Interviewer: The target is an archaeal YhbY family RNA-binding protein: MVDKTTRKEIITSLGPETPSVIIGRNGLTQAVVDEIASQLKKKGAIKISLHPSIEHRDSFVETLCKSTDAELVDLRGRKAILYRKR

The starting antibody Fv, numbered sequentially along each chain, is: VH: QVQLQQSGPGLVKPSQTLSLTCGISGDSISISSTTWNWLRQSPSRGLEWLGRTRYNNKWLNDYAVSMKSRITINPDTSRNQFSLQLNSVTPEDTAVYYCARATIPSSLFLDYVIAVWGRGTLVTVSS VL: QSVLTQPPSASGTPGQRVTISCSGSSSNIGREGVNWYQQVPGKPPKLLIYYNNRRPSGVSDRFSGSKSGTSASLAISGLQSEDEADYYCEAWDSSLSGWVFGGGTKLTVL

Co-folded model of the target and the binder:
């Protein structure tokens, strides 16, 4: 579980950045999940953007986090920050 | 490295079925990071996407709304190929037909983009 | 009528910068990334730009793209004779449930 201090540092670092991953309208295909998991393993935290057609963002991001063994750090609008301890 | 080899007749009579086949070399048709597409190009209508087949735990198809009533795209895993059947053709279906491979183009944009095209097959619909 | 609107022709002289516009709607360019294709006569289209402004490996940095609202633009700097071709924009359309293309722009290098 990410602690308060680490969470705050991640939000401060990635909050103003442009997303490093853009998820398209086809959502969470296995190829997408594998790529996001790989980036999390390398970077620890990433910022993603969600396609407008993804209507249930909380549920979508919950599924993504479970599939990539990640935690949700921040979800605002169509931007999410994910964290996975290295 | 991935190559697409199209085959099929170049002349089809009105009201009949247009049938084309696209062979795939250098990759398996069953790879989930890829979709297998048919498109066509004519002077009057330009480029049109017709539909695709893709594998995601099962075979799924997506067809352009305008073609949905007449089109079938079938994978053939044993031959590593996929086909197009277009029923009830008219002279307006005369076009160069392309098969094409769409993949995820980079680690940034995680969705399909059409990048590899077959050479094209001119199909003329005429009596 | 193509779903996306492009000028039917464009021209320039070697070394100049040329832009090609692509106009769509909220159901396509307004929601989706824009791709661009180059087609030399007698050959299939070749992917030139994906997701508004990204270049595939092997595509010259003389080619660039942009998107604003429901419109997109392809720019070609340092124009060369081999850039003479047809250019097509493309995007997914949510109303038609499929990829849609512009009518194409024939670029002439004078």
């Amino acid at each position: 579980m990410v602690d308060k201090t680490t969470r705050k540092e991640i939000i401060t670092s990635l909050g103003p950045e442009t997303p490093s991953v853009i998820i398209g309208r086809n959502g969470l295909t296995q190829a997408v999940v594998d790529e996001i998991a790989s980036q999390l393993k390398k970077k620890g935290a990433i910022k993603i953007s969600l396609h407008p057609s993804i209507e249930h963002r909380d549920s979508f991001v919950e599924t993504l986090c479970k599939s990539t063994d990640a935690e949700l750090v921040d979800l605002r609008g169509r931007k999410a920050i994910l964290y996975r301890k290295r | 490295q991935v190559q697409l080899q199209q085959s099929g007749p170049g002349l089809v009579k009105p009201s009949q079925t247009l049938s084309l086949t696209c062979g795939i070399s250098g990759d398996s048709i069953s790879i989930s990071s890829t979709t297998w597409n048919w498109l066509r190009q004519s002077p009057s209508r330009g480029l049109e996407w017709l539909g695709r087949t893709r594998y995601n735990n099962k075979w799924l198809n997506d067809y352009a709304v305008s073609m949905k009533s007449r089109i079938t795209i079938n994978p053939d895993t044993s031959r590593n190929q996929f086909s197009l059947q277009l029923n009830s053709v008219t002279p307006e279906d005369t076009a160069v037909y392309y098969c094409a491979r769409a993949t995820i183009p980079s680690s940034l944009f995680l969705d399909y983009v059409i990048a590899v095209w077959g050479r094209g097959t001119l199909v003329t619909v005429s009596s | 009528q193509s779903v996306l609107t492009q000028p039917p022709s464009a021209s320039g002289t070697p070394g100049q910068r040329v832009t090609i516009s692509c106009s769509g709607s909220s159901s396509n360019i307004g929601r989706e990334g824009v791709n661009w294709y180059q087609q030399v006569p007698g050959k299939p289209p070749k992917l030139l730009i994906y997701y508004n402004n990204r270049r595939p490996s092997g595509v010259s940095d003389r080619f660039s793209g942009s998107k604003s609202g429901t419109s997109a633009s392809l720019a070609i700097s340092g124009l060369q004779s081999e850039d003479e071709a047809d250019y097509y924009c493309e995007a997914w359309d949510s109303s038609l449930s499929g990829w849609v293309f512009g009518g194409g722009t024939k670029l002439t290098v004078l």

Where do they meet?

Designer: Every structure and outcome here is computed, with no experimental confirmation. CDR-H3 pairs its backbone with the target's strand at Ile22, and VH Leu110 nestles between that strand and a helix. VH Asp111, VL Glu32 and VL Trp92 meet the target loop carrying Arg25 and Asn26. Antibody residues are marked VH or VL, and each candidate is compared with its parent, the best design so far.

Interviewer: Would dropping the candidate with phenylalanine in place of VH Ser33 and histidine in place of VH Ser107 mean missing a better binder?

Designer: No, predicted binding declines sharply. In the parent, VH Ser33 grazes target Ala31, and the VH Ser107 backbone hydrogen-bonds to target Gln39. The candidate has no reliable pose, and neither replacement can be blamed alone.

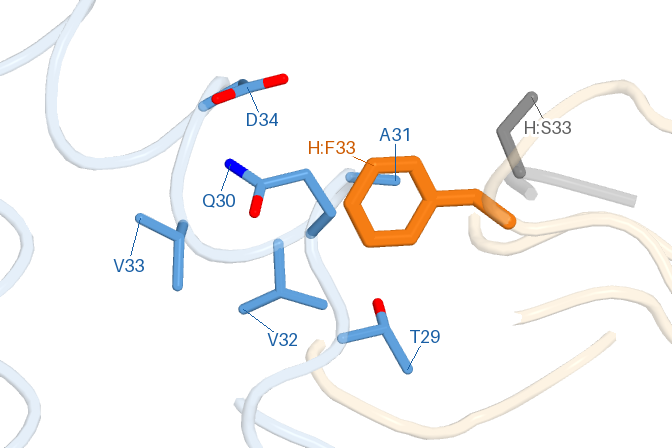
Phenylalanine (orange) in place of VH Ser33 (gray), overlaid on the parent's pose near target Gln30 and Ala31 (blue). Here and below, any dashes link polar atoms that lie close in one sampled model; some don't hold up in repeat predictions, and the text doesn't count them.

Interviewer: Is the interaction likely to be reinforced by asparagine in place of VH Ser107?

Designer: No, it is predicted to be badly undermined, with no dependable pose. Serine bonds to target Gln39 through its backbone, which asparagine shares, so the larger side chain may disturb the loop's fit.

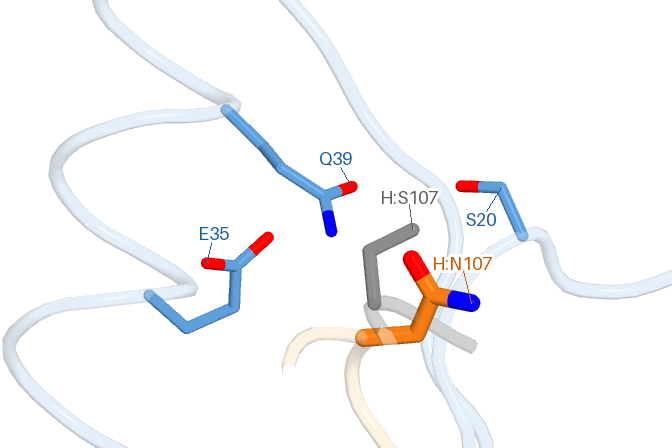
Asparagine in place of VH Ser107, overlaid on the parent's pose near target Glu35 and Gln39.

Interviewer: What happens to affinity with serine in place of VH Asp111?

Designer: Predicted affinity falls steeply. Aspartate lies against target Gly24 and Asn26, hydrogen-bonding to the backbone of Arg25 and Asn26 and to the Asn26 side chain. The candidate's placement is uncertain, but serine is probably too short to sustain that network.

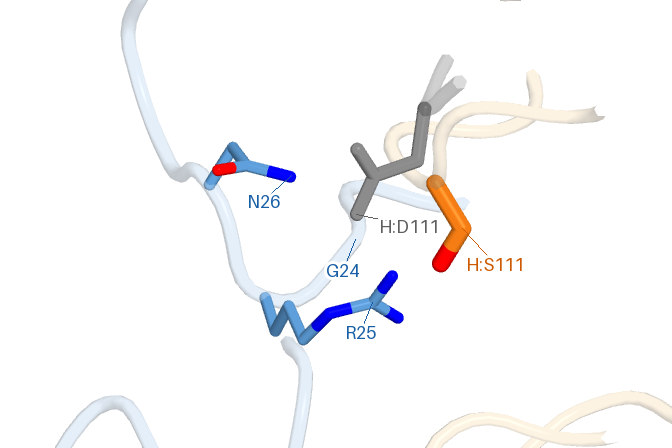
Serine in place of VH Asp111, overlaid on the parent's pose beside target Gly24, Arg25 and Asn26.

Interviewer: Does arginine in place of VH Asp111 make the association less stable?

Designer: Yes, far less stable as modelled, and no trustworthy pose emerges. Backbone NH groups want an acceptor such as aspartate. Arginine is a donor and would bring positive charge near target Arg25, which plausibly explains the loss.

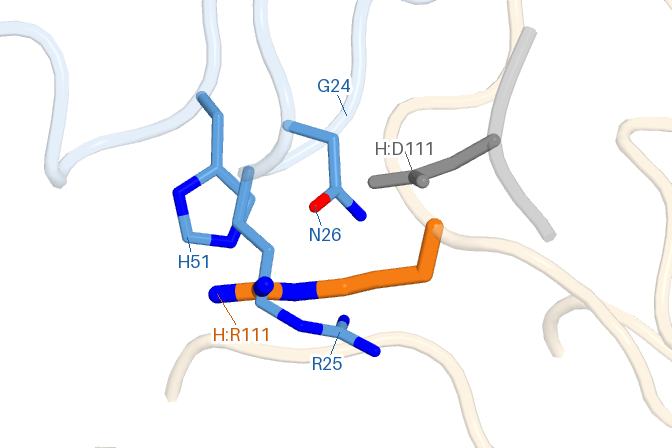
Arginine in place of VH Asp111, overlaid on the parent's pose near target Arg25, Asn26 and His51.

Interviewer: How does leucine in place of VH Asp111 fare?

Designer: Far worse in the prediction, without a convincing pose. Leucine branches like aspartate, but its side chain cannot hydrogen-bond, so filling the space appears insufficient.

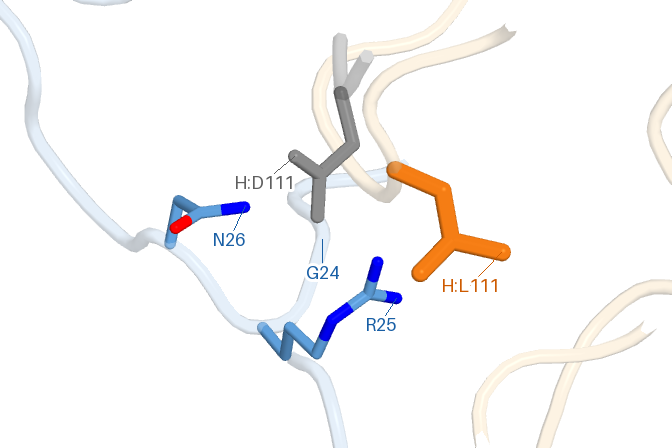
Leucine in place of VH Asp111, overlaid on the parent's pose beside target Gly24, Arg25 and Asn26.

Interviewer: Would dropping arginine in place of VH Leu108 mean missing a better binder?

Designer: Yes, it is predicted to bind better and becomes the parent. Leucine's packing against target Ser20 and Ile22 goes, while the backbone bond to Ile22 stays. New hydrogen bonds join VH Asn56 to the target's Gln30 backbone, VH Tyr112 to target Thr29, and the backbones of VH Leu110 and target Gly24. The gain may come from this wider settling of the interface.

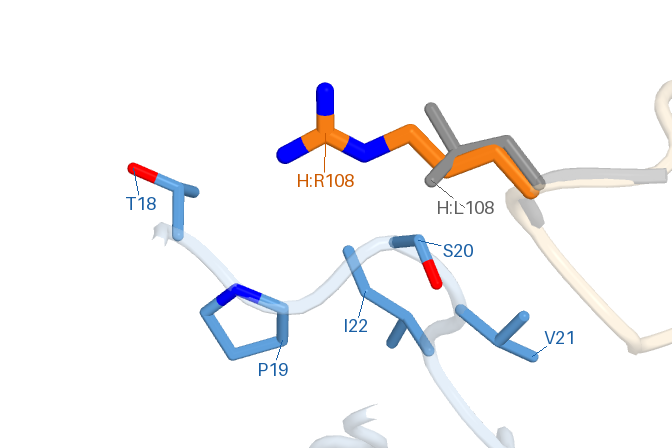
Arginine in place of VH Leu108, with target Pro19, Ser20 and Ile22.

Interviewer: Is tyrosine in place of VH Ser107 likely to reinforce the interaction?

Designer: No, the modelled interaction is greatly undermined, and the antibody cannot be placed with confidence. The ring may crowd the spot where serine's backbone reaches target Gln39.

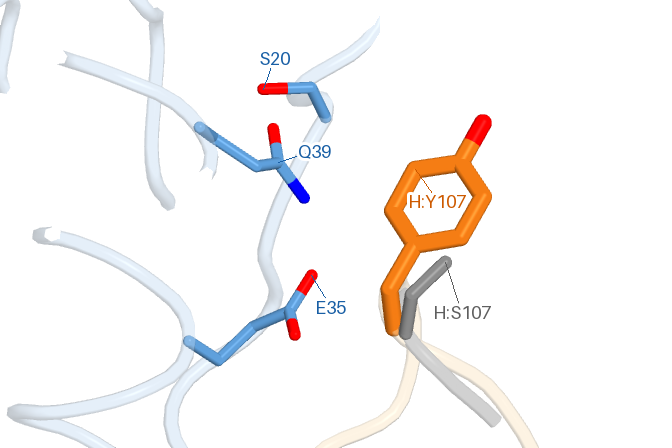
Tyrosine in place of VH Ser107, with target Ser20, Glu35 and Gln39.

Interviewer: What does tyrosine in place of VL Arg54 do to affinity?

Designer: Computed affinity rises, and the replacement is carried forward. Neither residue at this CDR-L2 position touches the target consistently, so the contacts don't explain the gain.

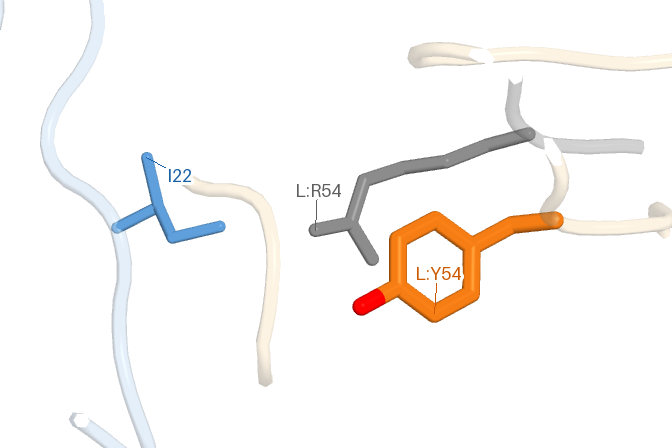
Tyrosine in place of VL Arg54, with target Ile22.

Interviewer: Do proline in place of VH Ser32 and glycine in place of VH Ser107 make the association less stable?

Designer: Yes, predicted stability drops greatly. Proline loses serine's faint contact with target Gln30 and Ala31. Glycine's backbone bonds to target Glu35 as well as Gln39, and VH Arg108 and Asp111 gain contacts. However, VH Asn56 loses its bond to target Gln30, and VH Tyr112 leaves target Thr29. Those losses may outweigh the gains, though the replacements' effects cannot be separated.

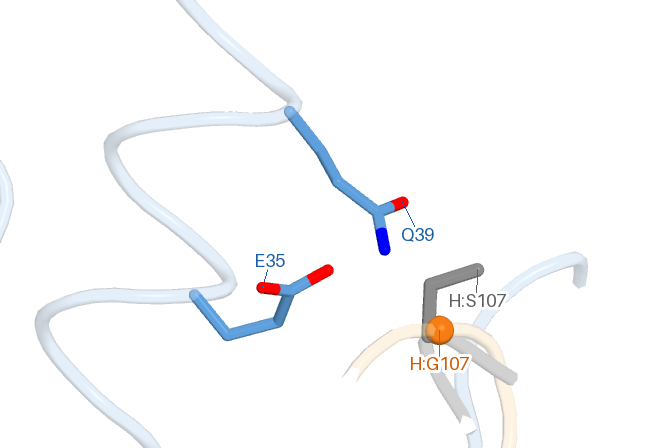
Glycine in place of VH Ser107, with target Glu35 and Gln39.

Interviewer: How does the candidate with serine in place of VH Asn56 and arginine in place of VH Tyr112 fare?

Designer: It is predicted to fare far worse, with no reliable pose. Both original residues rest against target Thr29, asparagine bonding to the Gln30 backbone and tyrosine to Thr29 itself. That patch probably matters, but either replacement could be responsible.

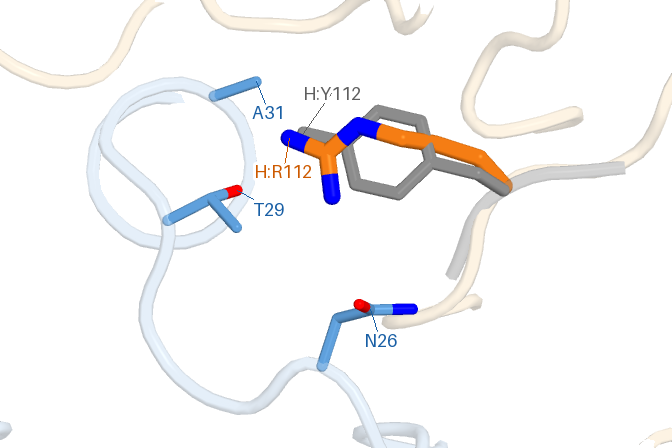
Arginine in place of VH Tyr112, overlaid on the parent's pose near target Asn26 and Thr29.

Interviewer: Would dropping lysine in place of VH Arg108 mean missing a better binder?

Designer: Yes, predicted binding improves, making this the parent. Arginine's hydrogen bond to the target's Pro19 backbone, present in the outgoing parent, disappears, but the pairing with Ile22 persists. VH Asp111 regains a bond to the target's Asn26 backbone, which may contribute.

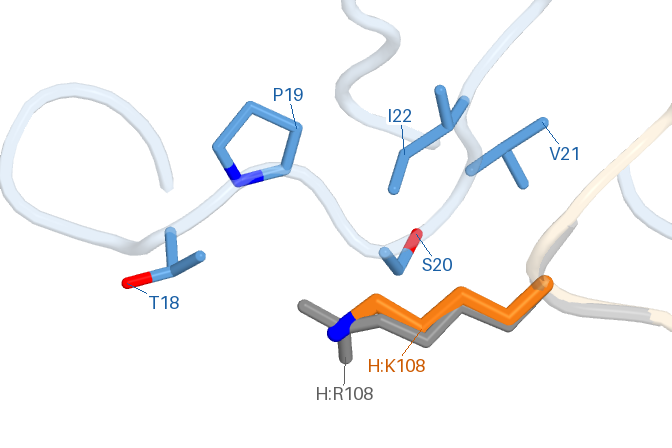
Lysine in place of VH Arg108, with target Pro19, Ser20 and Ile22.

Interviewer: Are serine in place of VH Thr34 and arginine in place of VH Lys108 likely to reinforce the interaction?

Designer: Yes, reinforcement is predicted, and both are carried forward. Neither residue at VH 34 keeps contact with the target, and VH 108 retains its backbone bond to target Ile22, so the contacts offer no explanation. Since only VH Ser34 distinguishes this candidate from the earlier parent that lysine beat, the serine is the likelier contributor.

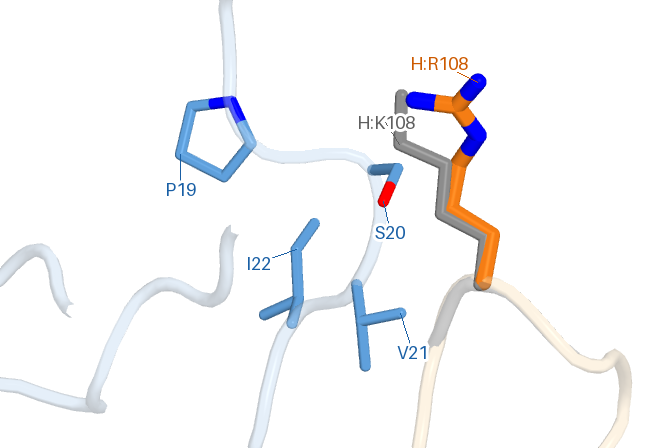
Arginine in place of VH Lys108, with target Ser20, Val21 and Ile22.

Interviewer: What happens to affinity with glutamine in place of VL Ser94?

Designer: Predicted affinity holds about steady, so the parent stays. Serine only brushes target Arg25 and glutamine makes no lasting contact, suggesting little is at stake.

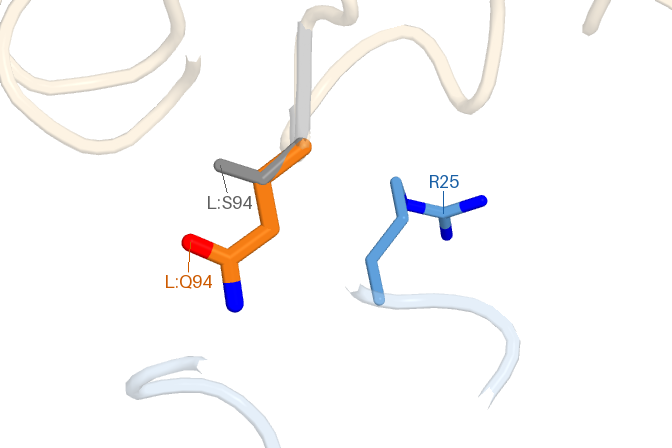
Glutamine in place of VL Ser94, with target Arg25.

Interviewer: Does threonine in place of VH Arg52 make the association less stable?

Designer: No, computed stability is about the same, and the parent is kept. Arginine's hydrogen bond to target Asn26 goes, as does the salt bridge from VL Glu32 to target Arg25. Removing a positive charge that lies near Arg25 in the starting design may compensate.

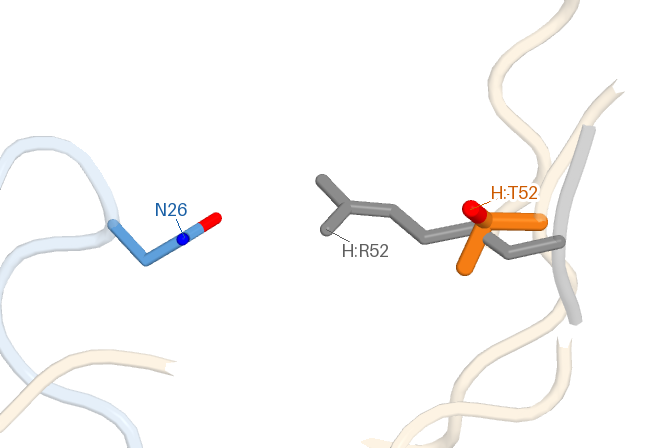
Threonine in place of VH Arg52, with target Asn26.

Interviewer: How does asparagine in place of VH Asp111 fare?

Designer: Far worse as predicted, with no dependable pose. Asparagine keeps aspartate's size but loses the charge and swaps an accepting oxygen for a donor group. The target loop appears to need the carboxylate itself.

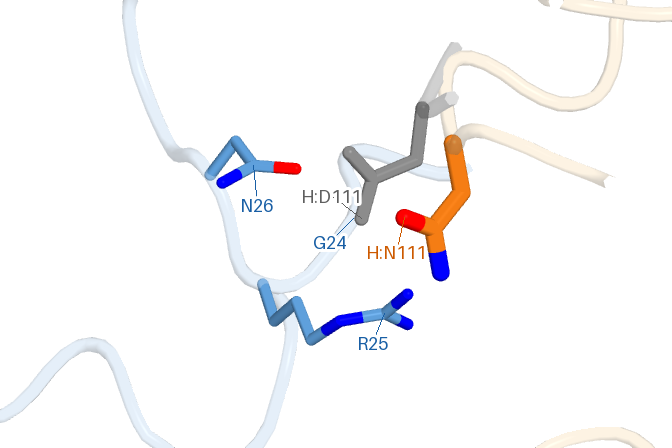
Asparagine in place of VH Asp111, with target Gly24, Arg25 and Asn26.

Interviewer: Which design is best overall?

Designer: The one with serine in place of VH Thr34, arginine in place of VH Leu108 and tyrosine in place of VL Arg54. It has a confidently modelled interface and is predicted to bind far better than the start.

Its sequence is: VH: QVQLQQSGPGLVKPSQTLSLTCGISGDSISISSSTWNWLRQSPSRGLEWLGRTRYNNKWLNDYAVSMKSRITINPDTSRNQFSLQLNSVTPEDTAVYYCARATIPSSRFLDYVIAVWGRGTLVTVSS VL: QSVLTQPPSASGTPGQRVTISCSGSSSNIGREGVNWYQQVPGKPPKLLIYYNNYRPSGVSDRFSGSKSGTSASLAISGLQSEDEADYYCEAWDSSLSGWVFGGGTKLTVL

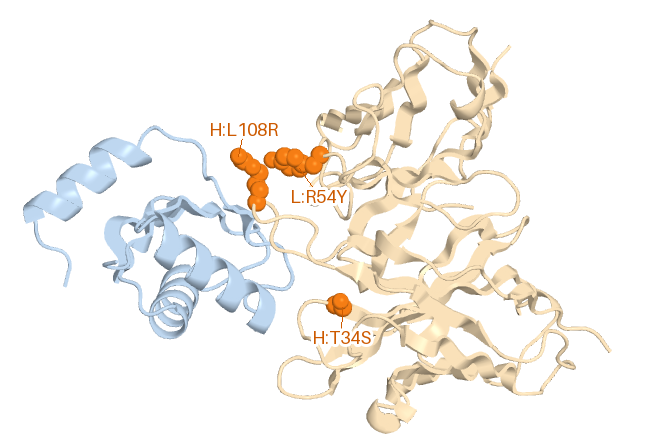
The final complex, with the target pale blue, the binder pale orange and the side chains that differ from the start as orange spheres.

Interviewer: What does this target want from a binder?

Designer: The predictions favor a CDR-H3 backbone paired with target Ile22 and Gly24, and aspartate at VH 111 accepting hydrogen bonds from the adjoining loop. Serine, arginine, leucine and asparagine are all to be avoided there. They also favor keeping VH Ser107 over larger residues, and keeping VH Asn56 and Tyr112 together around target Thr29. At VH 108, arginine or lysine is preferred to leucine, while VH Ser34 and VL Tyr54 seem to help indirectly.

The modelled packing comes largely from hydrophobic and aromatic side chains: VH Leu110 against target Val21, Val32 and Ile36, VH Phe109 and VL Tyr51 against target Ile22, and VL Trp92 against target Arg25. No candidate varies these, so their importance is inferred from the predicted structure alone.